Our starting design is a nanobody that lays all three CDRs against the NfeD-like C-terminal domain-containing protein from Oscillatoriales.

Target: MPQAIEFLGESGMFFSNDKPELFSEAIEGVVEETISSLQPGRVRCFGSYWPAQLYKVECQVTLIPEQTVCIVGRVGITLLVMPR

Starting nanobody: QVQLVESGGGSVQAGGSLRLSCAASGYTHSFNEMGWFRQAPGKEREGVAALMIFMPGTYYADSVKGRFTVSLDNAKNTVYLQMNSLKPEDTALYYCAATRHYYDADGTLSRDVYWGQGTQVTVSA

Every structure and effect here is a prediction, with no binding measurements behind it. Numbering is sequential along each chain, and mutations are always in the nanobody.

CDR2 nestles among the target's hydrophobic F15, F23, W50 and L79. CDR1 and CDR3 hydrogen-bond to the target strand carrying S48 and Y49, while the target's M13 and F14 lie against the framework and neighboring loop residues. This is our first working design.

## Design 1: F54V/P56Y/V113T

In CDR2, F54 touches target F46, while P56 rests on target F23 and I27 and hydrogen-bonds through its backbone to R74. In CDR3, V113 meets target M13. Predicted binding is reduced. V54 reaches more hydrophobic neighbors and T113 keeps its contact, but Y56 trades the R74 bond for one to target E25, perhaps a poor exchange.

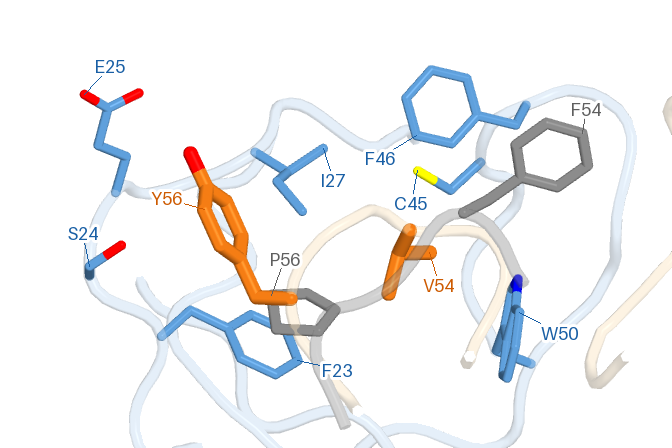
P56Y and F54V near target F23, E25, I27 and F46, with old side chains gray, new ones orange and target residues blue. Throughout, dashed lines are the polar contacts of just the one model drawn; the discussion ignores those that don't recur across predictions.

## Design 2: N32I/T99N

CDR1's N32 hydrogen-bonds to target S48 and touches W50; CDR3's T99 contacts target M13. Predicted binding is essentially unchanged, so we keep the starting design. The pose shifts, bringing I32 against target W50 and I77, and N99 against F14. New packing may offset lost hydrogen bonds.

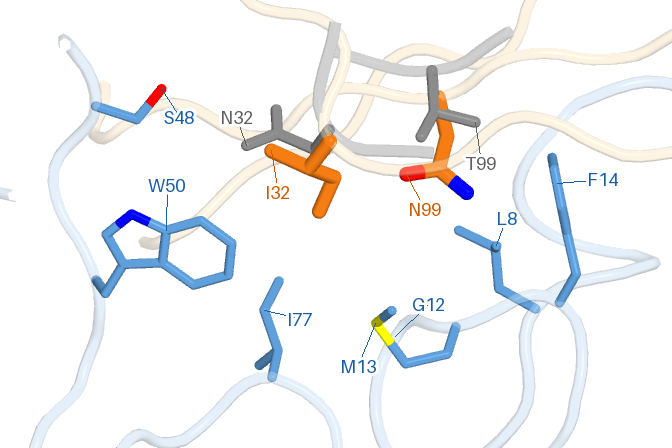
N32I and T99N with target M13, F14, S48, W50 and I77.

## Design 3: G35R/G57Y/L109K

G35 in CDR1 grazes target F14, and G57 in CDR2 grazes target F15, E21 and R74. CDR3's L109 lies against target E10 and P51. These mutations are predicted to destabilize the complex severely. No reliable pose emerges; large side chains may not fit where the glycines sit.

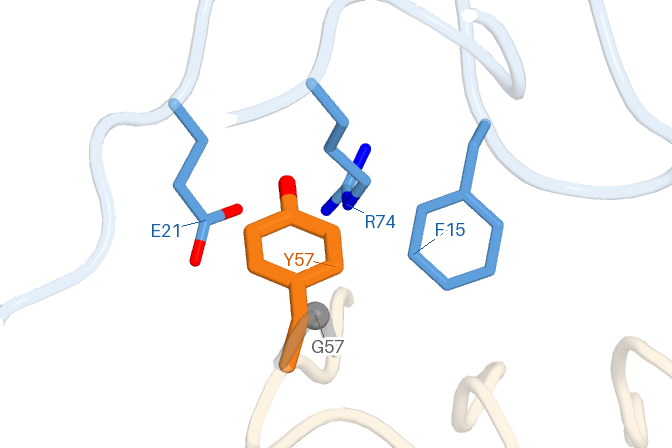
G57Y laid onto the earlier pose, beside target F15, E21 and R74.

## Design 4: Y59V/H101V

CDR2's Y59 covers target F14 and F15. CDR3's H101 touches target W50 and I77 and hydrogen-bonds to the Y49 backbone. The pair is expected to hurt badly. The model cannot place the nanobody with confidence, possibly in part because valine's side chain cannot make that bond.

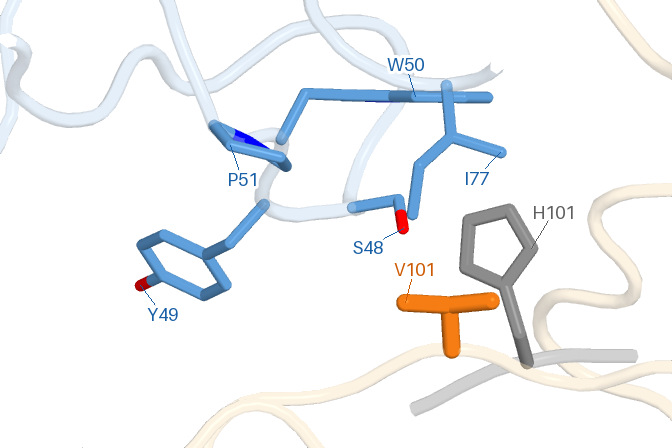
H101V beside target Y49, W50 and I77.

## Design 5: M55Y/P56Q/G57F

Here three consecutive CDR2 residues change. M55 sits among target F23, C45, W50 and L79, with P56 at F23, I27 and R74, and G57 at the edge of contact. Predicted binding is sharply reduced. The pose is uncertain, but two added rings and a lost proline could distort this loop.

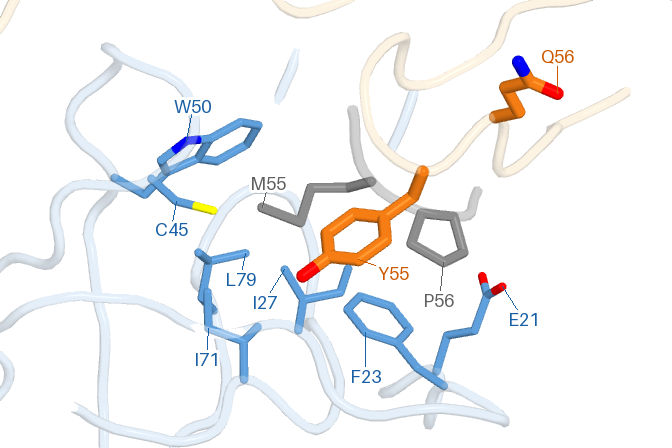
M55Y and P56Q laid onto the earlier pose, near target F23, I27, C45, W50 and L79.

## Design 6: G57D/Y103I/R111S

Along with the lightly touching G57, we change two CDR3 residues: Y103, against target R42 and Y49, and R111, which touches target G12 and hydrogen-bonds to the S11 backbone. This design is predicted to bind far more weakly. With no dependable pose, we cannot single out a cause.

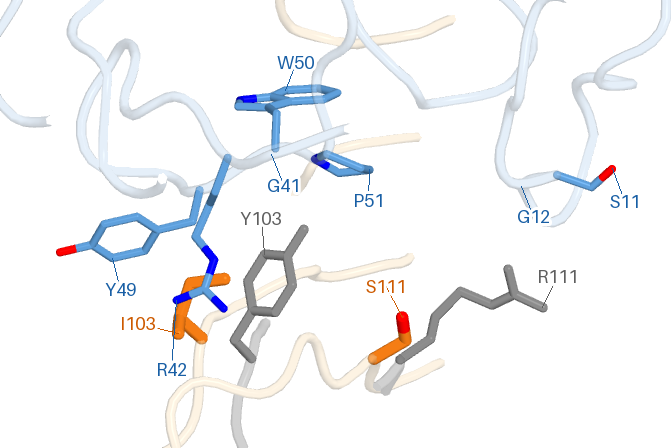
Y103I and R111S laid onto the earlier pose, near target S11, G12, R42 and Y49.

## Design 7: G35A/G57L/L109P

We return to the glycines skimming target F14 and F15, and to L109 beside target E10 and P51. Again, predicted binding is greatly reduced, and no clear pose forms. Crowding at the glycines or a proline-constrained CDR3 could be responsible.

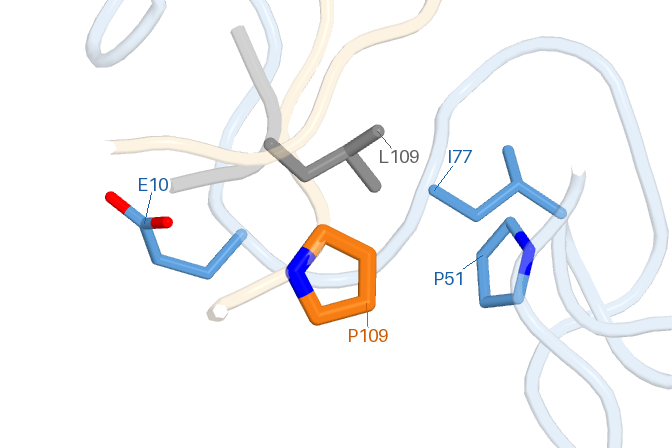
L109P near target E10, P51 and I77.

## Design 8: Y59R/Y103M

Both tyrosines rest on aromatic rings, Y59 on target F14 and F15, and Y103 on target Y49 as well as R42. Replacing them is expected to hurt greatly. The pose is unresolved, though R59 might be repelled by the target's nearby R74.

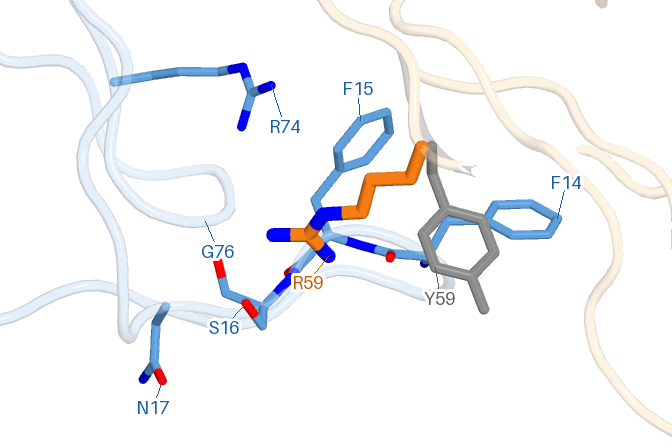
Y59R laid onto the earlier pose, near target F14, F15 and R74.

## Design 9: S30G/Y59D/R111S

CDR1's S30 has no steady partner, Y59 covers target F14 and F15, and R111 holds the target's S11 backbone. Predicted binding is improved, and this becomes the working design.

The pose shifts. G30 makes a backbone-to-backbone hydrogen bond with target G47, perhaps allowed by glycine's flexibility, and the nanobody's N32 takes over the Y49 backbone bond from H101. D59 still touches both phenylalanines, so a ring is not essential there, while S111 hardly reaches the target.

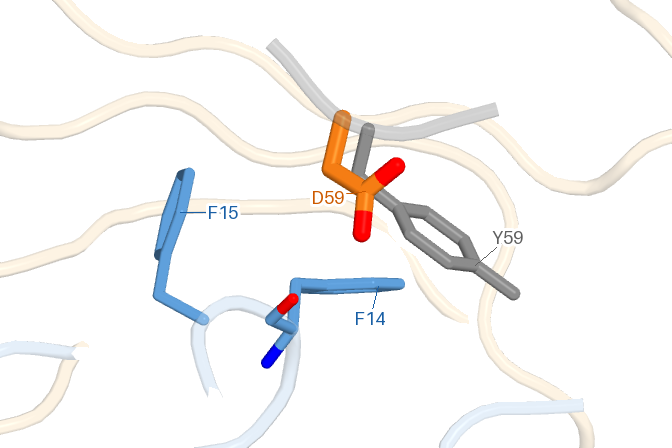
Y59D against target F14 and F15.

## Design 10: E33I/T99N

CDR1's E33 now lies against target F15 and I77, and T99 against target M13. These mutations are predicted to stabilize the complex, so we carry both forward.

In another shift of pose, I33 settles among target F7, F15 and W50, and N99 meets target L8. Isoleucine plausibly suits these rings better than a charged carboxylate does. T99N also appeared in the neutral design 2, which points toward I33, though neither mutation is tested alone.

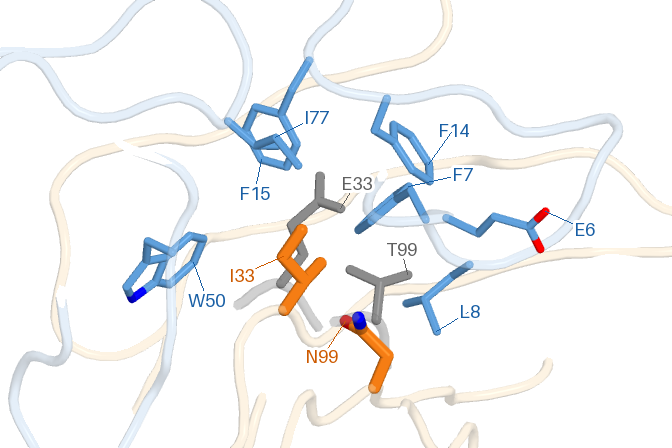
E33I and T99N among target F7, L8, F15 and W50.

## Design 11: I33Y/M52R/P56L

I33 occupies that aromatic cluster, CDR2's M52 touches target F15, W50 and R74, and P56 meets target F23 and I27. The result is predicted to bind much more weakly. No trustworthy pose remains. Tyrosine may crowd the cluster, and R52 would bring positive charge toward target R74.

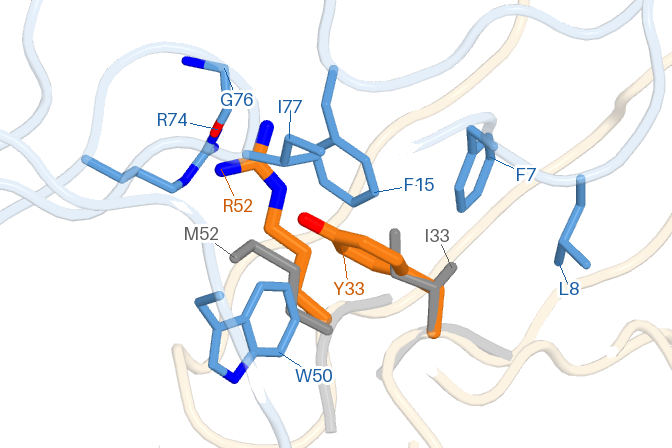
I33Y and M52R laid onto the earlier pose, near target F7, F15, W50 and R74.

## Design 12: N32I/H101T

N32 hydrogen-bonds to the target's Y49 backbone and touches W50, while H101 now contacts target I5. Predicted binding is heavily reduced. T101 gains a Y49 backbone bond, but I32 loses its own, and the nanobody's I33 slips off target W50. Position 32 may need a polar group in this pose, although isoleucine was tolerated in design 2.

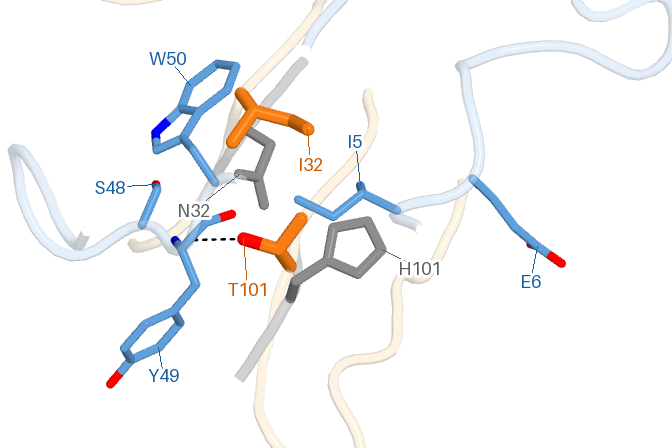
N32I and H101T with target I5, Y49 and W50.

## Design 13: N32V/L51I

Again we replace N32, bonded to target Y49, this time with CDR2's L51, which just brushes target F15. The change is expected to hurt substantially. I51 remains marginal, while V32 touches target W50 without bonding to Y49. The nanobody's F31 also loses its bond to target S48, suggesting that CDR1 has loosened.

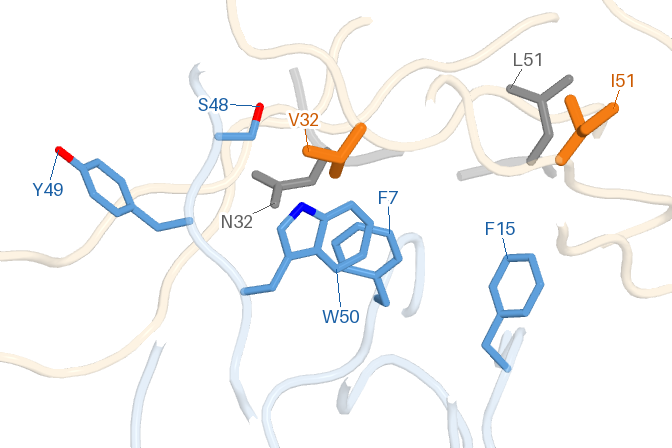
N32V and L51I near target F15, Y49 and W50.

## Design 14: F31L/N32G/G57D

F31's backbone bonds to target S48, N32 bonds to target Y49, and G57 skims target F15 and R74. The trio is predicted to destabilize the complex markedly. L31 and G32 scarcely touch the strand. D57 meets target F23 and forms a salt bridge with R74, but sits near the like-charged E21. That bridge probably cannot repay the lost CDR1 bonds.

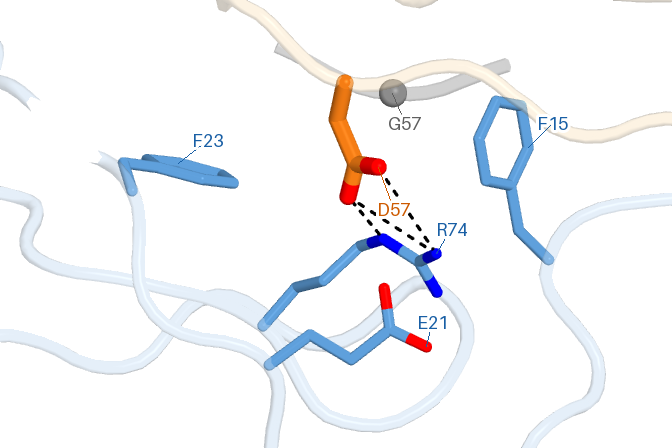
G57D among target F15, E21, F23 and R74.

## Design 15: N32Q/M55I/H101T

N32 holds target Y49 and W50, M55 lies among target F23, C45, I71 and L79, and H101 touches target I5. This combination is predicted to bind more tightly and becomes the working design.

Q32 keeps the Y49 backbone bond and adds contact with target S48, while T101 also bonds to that backbone. I55 exchanges target I71 for W50. Design 12 also carried H101T, so the difference likely lies in keeping an amide at 32, in I55, or in both.

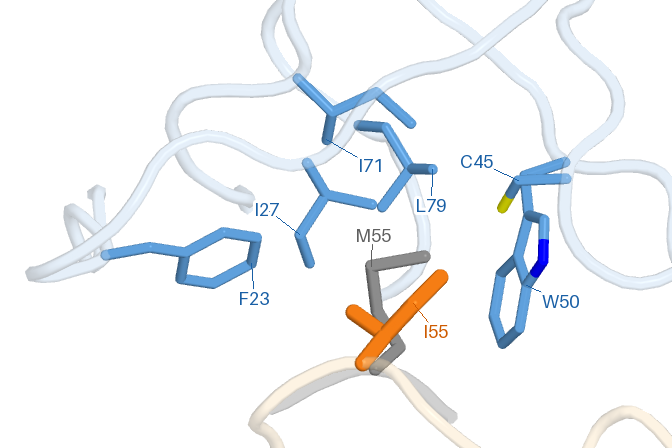
M55I among target F23, C45, W50, I71 and L79.

## Design 16: P56L/T101K

P56 touches target F23 and bonds to R74, and T101 bonds to the target's Y49 backbone. Predicted binding is strongly reduced. L56 and K101 keep their packing but lose both hydrogen bonds, which a new salt bridge from K101 to target E10 apparently cannot replace.

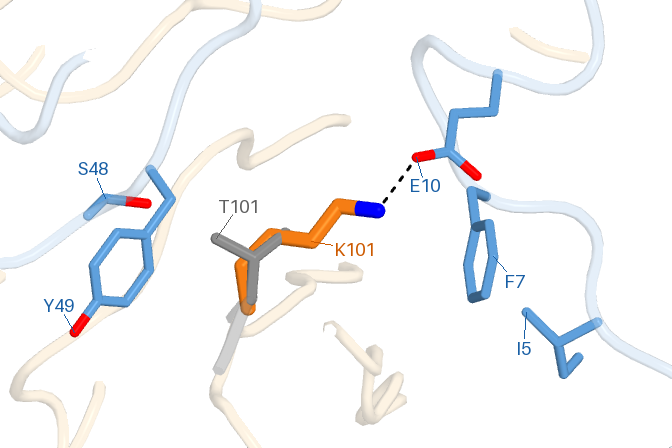
T101K near target E10 and Y49.

## What the target wants

The best overall is design 15, predicted to bind far more tightly than the start, with a confidently modelled interface. It carries S30G/N32Q/E33I/M55I/Y59D/T99N/H101T/R111S.

Final nanobody: QVQLVESGGGSVQAGGSLRLSCAASGYTHGFQIMGWFRQAPGKEREGVAALMIFIPGTDYADSVKGRFTVSLDNAKNTVYLQMNSLKPEDTALYYCAANRTYYDADGTLSSDVYWGQGTQVTVSA

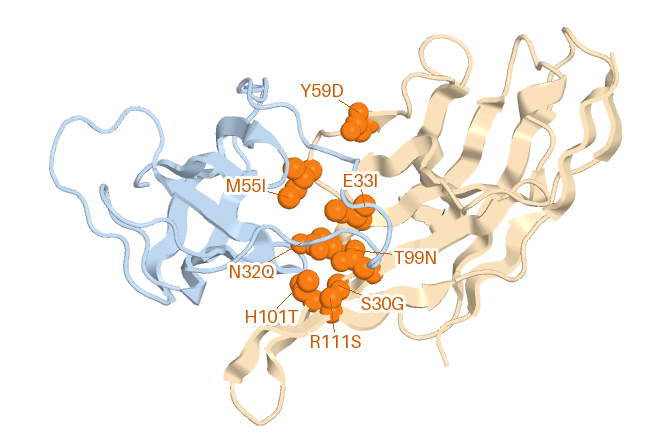
The final complex, with the target pale blue, the nanobody pale orange and side chains that differ from the start as orange spheres.

The predictions favor a hydrophobic center with hydrogen bonds along its edge. Aliphatic side chains at nanobody positions 33, 52 and 55 surround target W50 and reach F7, F15 and F23, while framework F37 covers target F7, L8 and F14. An amide at 32 and threonine at 101 both engage the target's Y49 backbone. Aspartate at 59 bonds to the target's F15 backbone, and Y103 and L109 flank target Y49.

Because mutations come in groups, the warnings are tentative. The predictions favor keeping G35, P56, G57 and Y103, since every design replacing one of them fares worse. They also argue against nonpolar residues at 32 in the final pose, against crowding the center with larger or positively charged side chains, and against trading hydrogen bonds to the target's strand for a peripheral salt bridge.